A phenylalanine sits in a loop of the target, a DUF1292 domain-containing protein from Bacillaceae, offering an aromatic ring in a largely helical site rich in aspartates. The binder is an antibody Fv. Every structure and binding outcome here is computed, and none is measured.

Target sequence: MKNHRYLLKDDFQAEDLAEDLKVQLEVNRFDNYTITPVASRNELIVQVPDAAGDLEDTVDQFMVDYHKGKMLE

Starting design: VH: QVQLVQSGAEVKKPGASVKVSCKASGYTFTSGLVHWVRQAPGQGLEWMGRILIRSSKPKYAPRLQDRVTMTRDTSTSTVYMELSSLRSEDTAVYYCARKVNHSLLYWGQGTTVTVSS VL: DVVMTQSPLSLPVTLGQPASISCKSSQSLLYDDKYTLLNWFQQRPGQSPRRLIYWASNRASGVPDRFSGSGSGTDFTLKISRVEAEDVGVYYCMQTIEAPYTFGQGTRLEIK

Folding the sequences together gives this model.
């Protein structure tokens, strides 16, 4: 499992964005992921399998308009 | 399948307000955002702002932020843009545009607002 | 604000010939070293805008493959490989790197 941590722009809320992302991933029929909003740091953490390229790309492309920094773990 | 239907044309006097509606027909109106863009006669496009559907949190173009208000009503799948203290230079076609994700963007048909004395 | 400059502002083209529209931005539109936040829109006479291209080079759904976008940094190009009658209209580039989002002045494409 890989962790993608996104620091959100100030005008977005982690809890609401987590639900929006969940809807997008469900519509695209992805599974085997975890979305964790961290309200105190205004961050979104997305856990994906190590070999999940299409899922990772979909998450990263969704997040382009919402984050101001991405951290690898 | 997804359509955005805007309210009808408006004629207003300077100093009045106008509220334009943008109603989604179709499925889910819980995620994404709606931009508002206007176009004065014979002119280009101007971004006015956007509203997040889930949180209803707006972001306005600084030039308009003192006069524009964006709201939404999820029960009717409708977003609203209200522009106050109208001037003749606010005469334009007003468009809503719904961004579902990075690749999907739907436009309303436009609403003509005419401001004249 | 990011200034978007289009050229030419008027583009008469012979039917079936290629067309090319330039857009320049006052700052780089490259985001996260990966995404170029430049869009192209078409507005046919009397109609709402329609997105043709997102992220500088990605065609939106339903857009014919005769439309292509290219460029990076601050210089961008929209190309139509073979102009058809339905391509008449005004074309706008738009940046989304920084609010307020801004459009170019538009390029009016006409069949001569």
């Amino acid at each position: 499992m890989k962790n993608h941590r996104y620091l959100l722009k100030d005008d977005f809320q982690a809890e609401d964005l987590a639900e929006d992302l969940k809807v997008q991933l469900e519509v695209n029929r992805f599974d085997n992921y975890t979305i964790t909003p961290v309200a105190s740091r205004n961050e979104l953490i997305v856990q994906v399998p190590d070999a999940a390229g299409d899922l990772e790309d979909t998450v990263d492309q969704f997040m382009v308009d919402y984050h101001k920094g991405k951290m690898l773990e | 399948q997804v359509q955005l239907v805007q309210s009808g044309a408006e004629v207003k006097k300077p100093g009045a307000s106008v509220k334009v509606s943008c109603k989604a027909s179709g499925y889910t109106f819980t995620s994404g955002l709606v931009h508002w863009v206007r176009q004065a006669p014979g002119q280009g496009l101007e971004w006015m702002g956007r509203i997040l559907i889930r949180s209803s949190k707006p972001k306005y173009a600084p030039r308009l932020q003192d006069r524009v208000t964006m709201t939404r009503d999820t029960s009717t799948s409708t977003v609203y843009m209200e522009l106050s203290s109208l001037r003749s230079e606010d005469t334009a076609v007003y468009y809503c545009a719904r961004k579902v994700n990075h690749s999907l963007l739907y436009w309303g048909q436009g609403t003509t607002v005419t401001v004249s004395s | 604000d990011v200034v978007m400059t289009q050229s030419p502002l008027s583009l008469p083209v012979t039917l079936g010939q290629p067309a090319s529209i330039s857009c320049k931005s006052s700052q780089s539109l490259l985001y996260d070293d990966k995404y170029t936040l430049l869009n192209w829109f078409q507005q046919r006479p009397g109609q709402s805008p329609r997105r043709l291209i997102y992220w500088a080079s990605n065609r939106a759904s339903g857009v014919p493959d005769r439309f292509s976008g290219s460029g990076s940094g601050t210089d961008f190009t929209l190309k139509i490989s073979r102009v058809e009658a339905e391509d008449v209209g005004v074309y706008y580039c738009m940046q989304t790197i920084e609010a307020p989002y801004t459009f170019g002045q538009g390029t009016r494409l006409e069949i001569k």

Numbering runs sequentially along each chain, not by an antibody scheme. At the start, the heavy chain covers that phenylalanine, target F12, and forms salt bridges with target D11, D20 and D65. The light chain lies along the target from D60 to H67.

## Mutant 1: heavy-chain S31T

Seemingly, the S31T mutant's predicted affinity is higher than the starting design's. The CDR-H1 serine rests against target D20; threonine keeps that contact and also reaches target V23. Its extra methyl group plausibly suits the nonpolar valine. Heavy-chain K59 also gains a salt bridge to target D11. This becomes the running best.

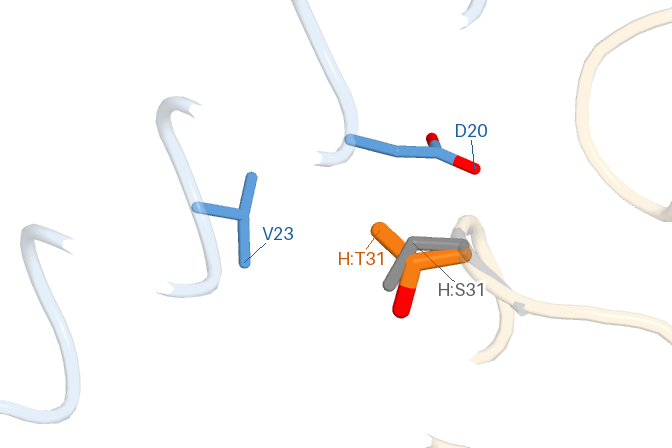
Heavy-chain S31T beside target D20 and V23, with the old side chain gray, the new one orange and target residues blue. These views use one predicted model apiece and draw its polar contacts as dashes; a bond that most other predictions lack is treated as absent in the text.

## Mutant 2: heavy-chain R54Y

Introduce R54Y and what you get is a steep decline in predicted binding. The CDR-H2 arginine lies against target D16 and E19 and forms a salt bridge with D20. With tyrosine, the complex cannot be placed reliably. A neutral ring is probably a poor substitute for positive charge on this acidic helix, and arginine stays.

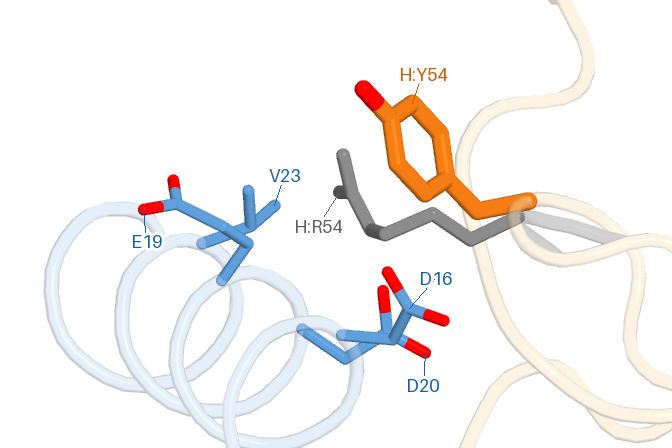
Heavy-chain R54Y, overlaid on the earlier pose, with target D16, E19, D20 and V23.

## Mutant 3: heavy-chain K99G

K99G is likely detrimental to modelled binding, relative to the running best. Glycine removes the CDR-H3 salt bridge to target D65 and makes no lasting contact. The heavy-chain K59 bridge to target D11 and the light-chain Y35 hydrogen bond to target D60 also go. Heavy-chain L33 gains packing against target F12 and Y66, apparently too little to compensate. The swap is dropped.

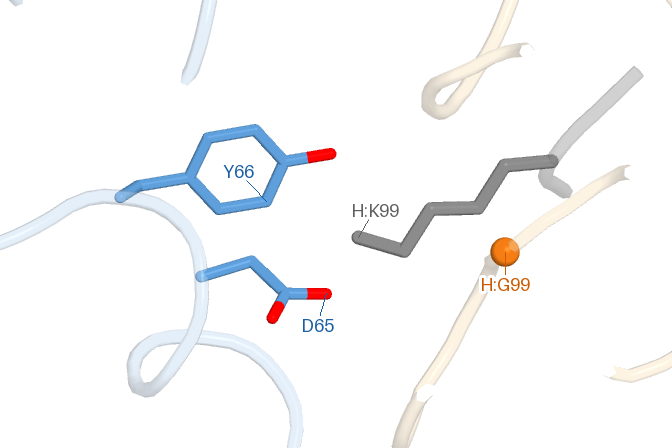
Heavy-chain K99G with target D65 and Y66.

## Mutant 4: light-chain W55K

Put simply, W55K is predicted to make this binder stick far less tightly. The CDR-L2 tryptophan covers target Q61 and V64, while the lysine mutant has no dependable pose. Although the site is acidic overall, this patch seems to need a broad nonpolar surface more than a charge. Tryptophan stays.

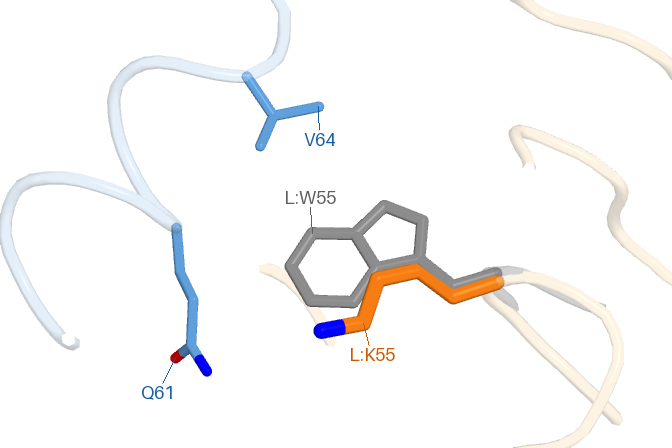
Light-chain W55K, overlaid on the earlier pose, with target Q61 and V64.

## Mutant 5: light-chain D32H

Basically, D32H pushes predicted binding downward. The CDR-L1 aspartate sits near the like charge of target D60, whereas histidine leans on target H67 and K70. Heavy-chain S55 gains contact with target D16, and heavy-chain K59 loses its bridge to target D11. Removing a repulsion would ordinarily help, so the contacts do not clearly explain the decline. The swap is not kept.

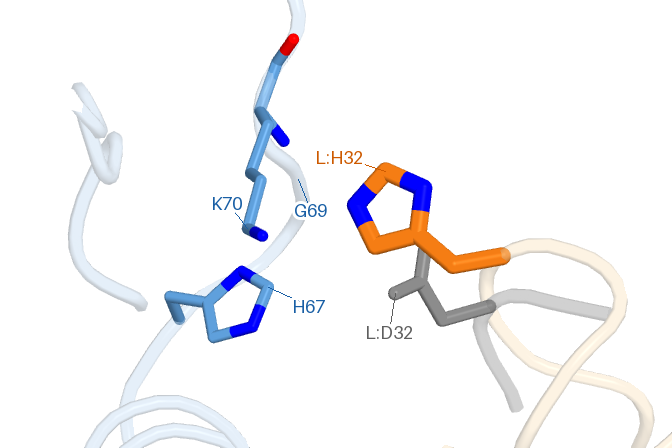
Light-chain D32H with target H67, G69 and K70.

## Mutant 6: light-chain L37F

The L37F mutant's computed affinity seems far lower than that of the running best. The CDR-L1 leucine only grazes target V64, yet phenylalanine leaves the binding arrangement uncertain. A light contact need not mean spare room: the rigid ring may crowd the target or neighboring binder residues. Leucine stays.

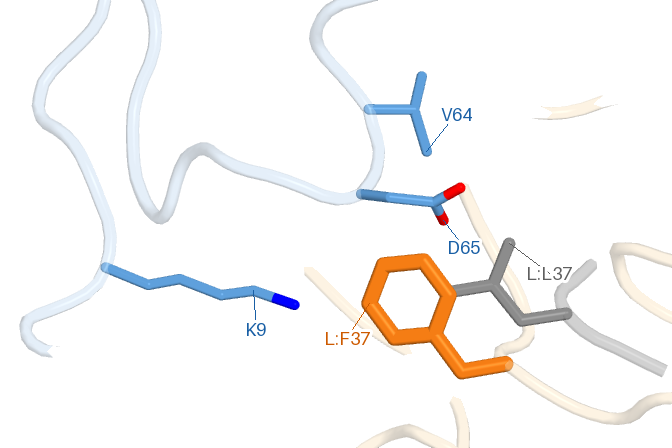
Light-chain L37F with target K9, V64 and D65.

## Mutant 7: light-chain Y35T

Introduce Y35T and you get a large drop in expected binding. This CDR-L1 tyrosine hydrogen-bonds to target D60 and lies across Q61 and V64. No trustworthy pose emerges with threonine, which has a hydroxyl too but probably lacks the reach and surface for these jobs. Tyrosine is retained.

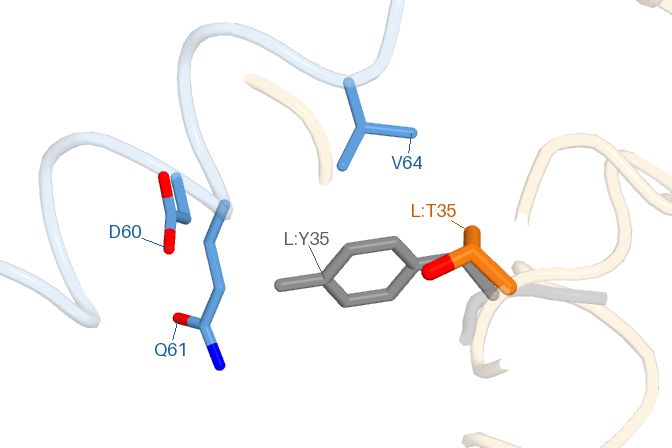
Light-chain Y35T with target D60, Q61 and V64.

## Mutant 8: heavy-chain L104E / light-chain D32S

Relative to the running best, L104E/D32S is predicted to be detrimental to binding. Heavy-chain position 104, in CDR-H3, has no persistent target contact before or after. The light-chain serine removes the charge near target D60 without finding a partner. Heavy-chain S55 and K99 gain hydrogen bonds to target D16 and Y66, respectively, but target D60 loses its salt bridge with light-chain K34 and its hydrogen bond with light-chain Y35. Those losses may dominate, though neither swap can be blamed alone. The pair is dropped.

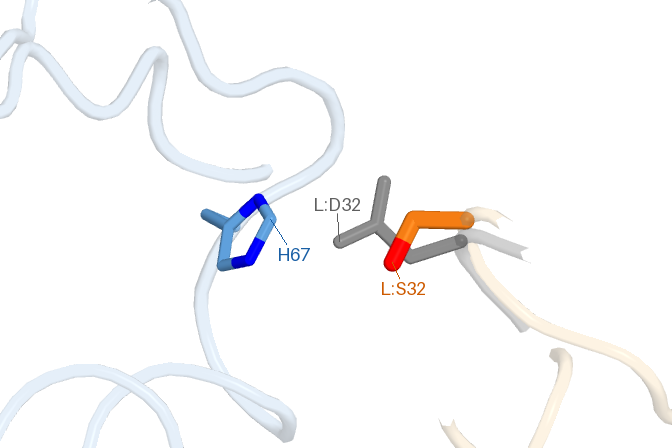
Light-chain D32S with target H67.

## Mutant 9: heavy-chain R54Y/N101S

Put simply, R54Y/N101S makes the modelled binder hold on far less tightly. The swaps replace the arginine paired with target D20 and the CDR-H3 asparagine hydrogen-bonded to target Q24, and no reliable complex results. R54Y is already very damaging alone, so this says little about N101S. Neither is kept.

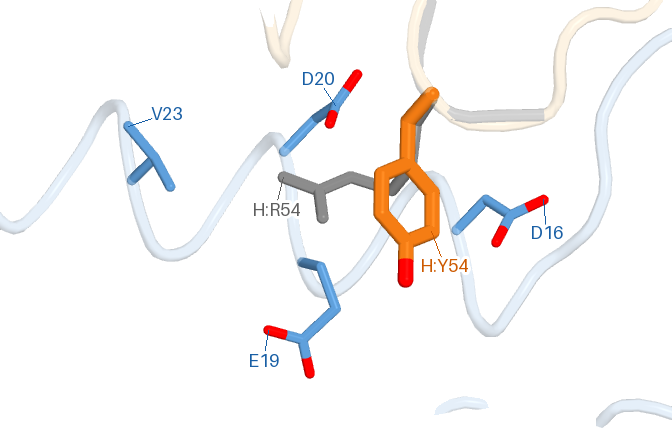
Heavy-chain R54Y, superimposed on the earlier pose, with target D16, E19, D20 and V23.

## Mutant 10: heavy-chain V34M / light-chain D32S

Basically, V34M/D32S pushes computed binding upward. Heavy-chain position 34, in CDR-H1, makes no sustained target contact as valine or methionine. The light-chain serine removes the like charge near target D60 and brushes target H67. Heavy-chain L33 now meets target F12 and Y66, while heavy-chain K59 loses its bridge to target D11. Methionine may reposition its loop while serine eases repulsion, but neither swap is tested alone. Both join S31T in the running best.

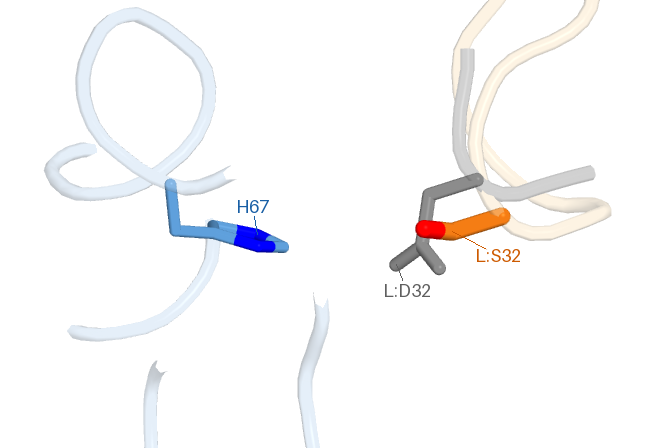
Light-chain D32S beside target H67.

## Mutant 11: heavy-chain R54L/K99D

Seemingly, the R54L/K99D mutant's predicted affinity is far below that of the running best. The arginine and lysine form salt bridges with target D20 and D65, respectively, and their replacement leaves the pose unresolved. Leucine removes a positive charge and aspartate reverses one, so either could spoil the match to these acidic helices. The pair is discarded.

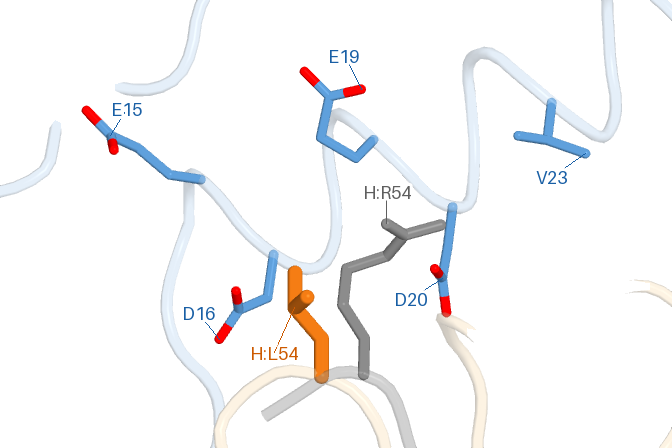
Heavy-chain R54L, overlaid on the earlier pose, with target E15, D16, E19, D20 and V23.

## Mutant 12: heavy-chain G32N

Introduce G32N and the result is a sharp decline in modelled binding. This CDR-H1 glycine hydrogen-bonds to target D20 through its backbone; the asparagine mutant cannot be positioned with confidence. A side chain may obstruct that close approach or disfavor the loop shape that glycine allows. Glycine stays.

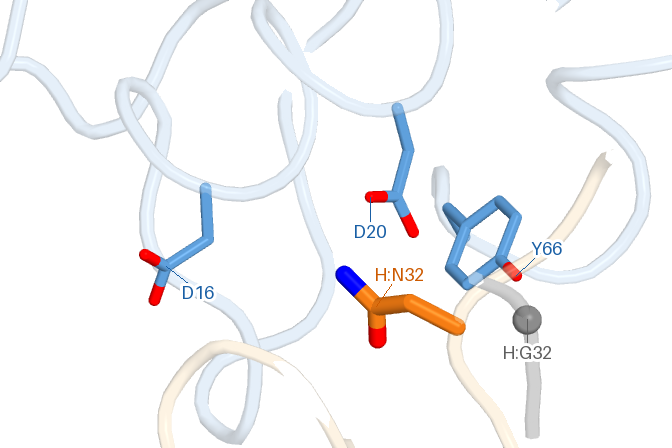
Heavy-chain G32N, overlaid on the earlier pose, with target D16, D20 and Y66.

## Mutant 13: heavy-chain G32S / light-chain Y31F

G32S/Y31F is likely very detrimental to predicted binding, relative to the running best. The heavy-chain serine trades the backbone hydrogen bond to target D20 for a hydrogen bond to target Y66. In CDR-L1, phenylalanine packs against target V64 and H67 but loses tyrosine's hydrogen bonding to that histidine. Heavy-chain T31 and R50 also lose their packing against target V23 and F12, respectively. This suggests a disturbed heavy-chain fit, although the swaps are not separated. Neither is carried forward.

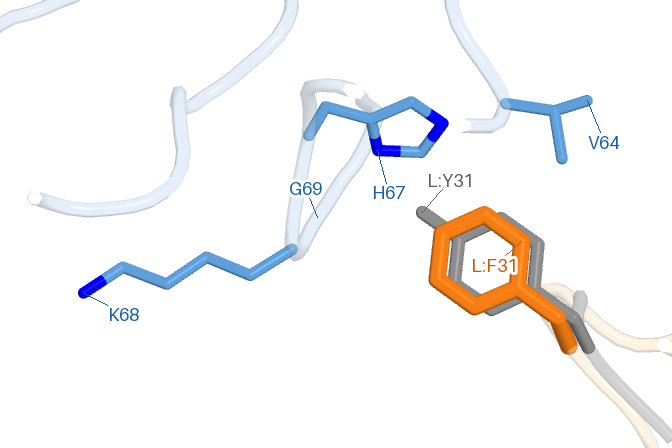
Light-chain Y31F with target V64, H67, K68 and G69.

## Mutant 14: heavy-chain L52I/K99G

Put simply, L52I/K99G is expected to make this binder stick much less tightly. The CDR-H2 leucine touches target F12 and the lysine pairs with target D65; the mutant has no credible pose. K99G alone hurts an earlier design, and isoleucine's branching near the backbone may add a packing problem, but its share is unknown. The running best is unchanged.

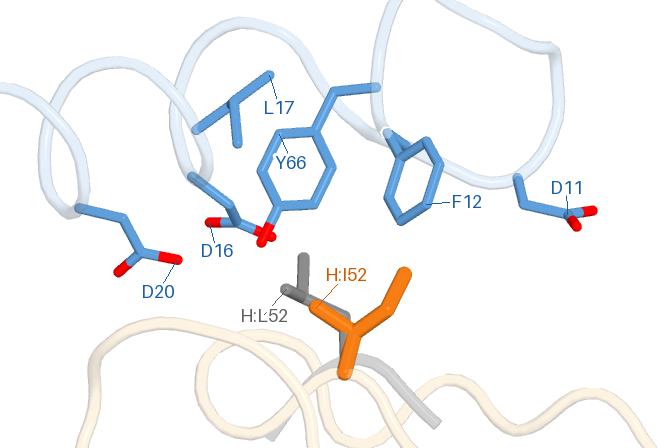
Heavy-chain L52I with target D11, F12, D16, L17, D20 and Y66.

## Mutant 15: light-chain Y31L

Basically, Y31L pushes predicted binding strongly upward. The CDR-L1 tyrosine rests on target H67 and hydrogen-bonds to its side chain and backbone. Leucine gives up that bonding and packs against target V64 as well as H67, while heavy-chain H102 loses contact with target Q61. A compact nonpolar side chain may fit better here, and hydrogen bonds can be worth little when water offers alternatives. Phenylalanine reaches the same residues, but its pairing with heavy-chain G32S obscures its own effect. Y31L joins the running best.

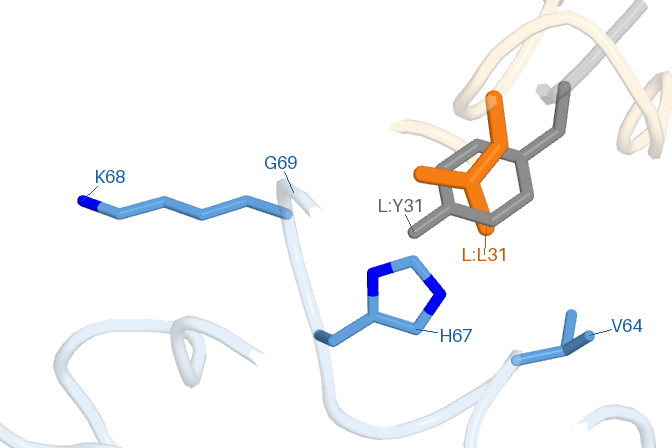
Light-chain Y31L with target V64, H67, K68 and G69.

## The resulting design

The best design overall carries heavy-chain S31T/V34M and light-chain Y31L/D32S. It is predicted to bind far better than the start, with a confidently modelled interface.

Final sequence: VH: QVQLVQSGAEVKKPGASVKVSCKASGYTFTTGLMHWVRQAPGQGLEWMGRILIRSSKPKYAPRLQDRVTMTRDTSTSTVYMELSSLRSEDTAVYYCARKVNHSLLYWGQGTTVTVSS VL: DVVMTQSPLSLPVTLGQPASISCKSSQSLLLSDKYTLLNWFQQRPGQSPRRLIYWASNRASGVPDRFSGSGSGTDFTLKISRVEAEDVGVYYCMQTIEAPYTFGQGTRLEIK

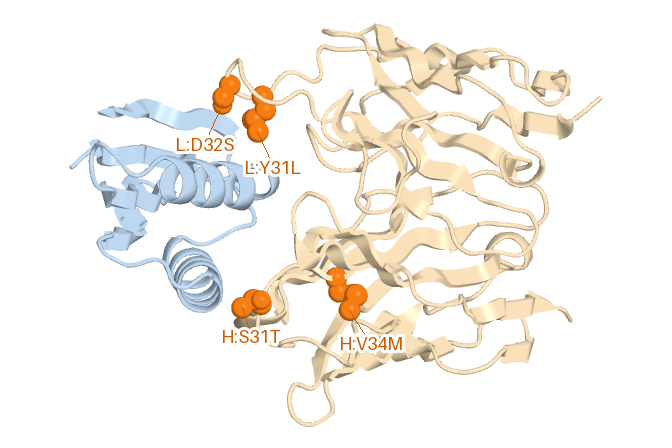
The whole final complex, with the target pale blue, the binder pale orange and side chains that differ from the start as orange spheres.

The predictions favor positive heavy-chain side chains opposite the target's aspartates: R54 at D20 and K99 at D65, with R50 at D11 and K57 at D16 also present but never varied. They favor threonine at heavy-chain 31, reaching target V23, and glycine at heavy-chain 32, whose backbone meets target D20. In the final model, heavy-chain L33 covers target F12 and Y66, and heavy-chain L52 lies against target D16 and L17.

Around target V64, the predictions favor nonpolar surfaces of particular sizes: leucines at light-chain 31 and 37, tryptophan at light-chain 55, and tyrosine at light-chain 35, which also hydrogen-bonds to target D60. Light-chain S32 and heavy-chain M34 are supported only as a pair.

They disfavor removing the charge at heavy-chain 54 or 99, adding a side chain at heavy-chain 32, trading light-chain Y35 or W55 for threonine or lysine respectively, enlarging light-chain L37 to phenylalanine, and placing histidine at light-chain 32.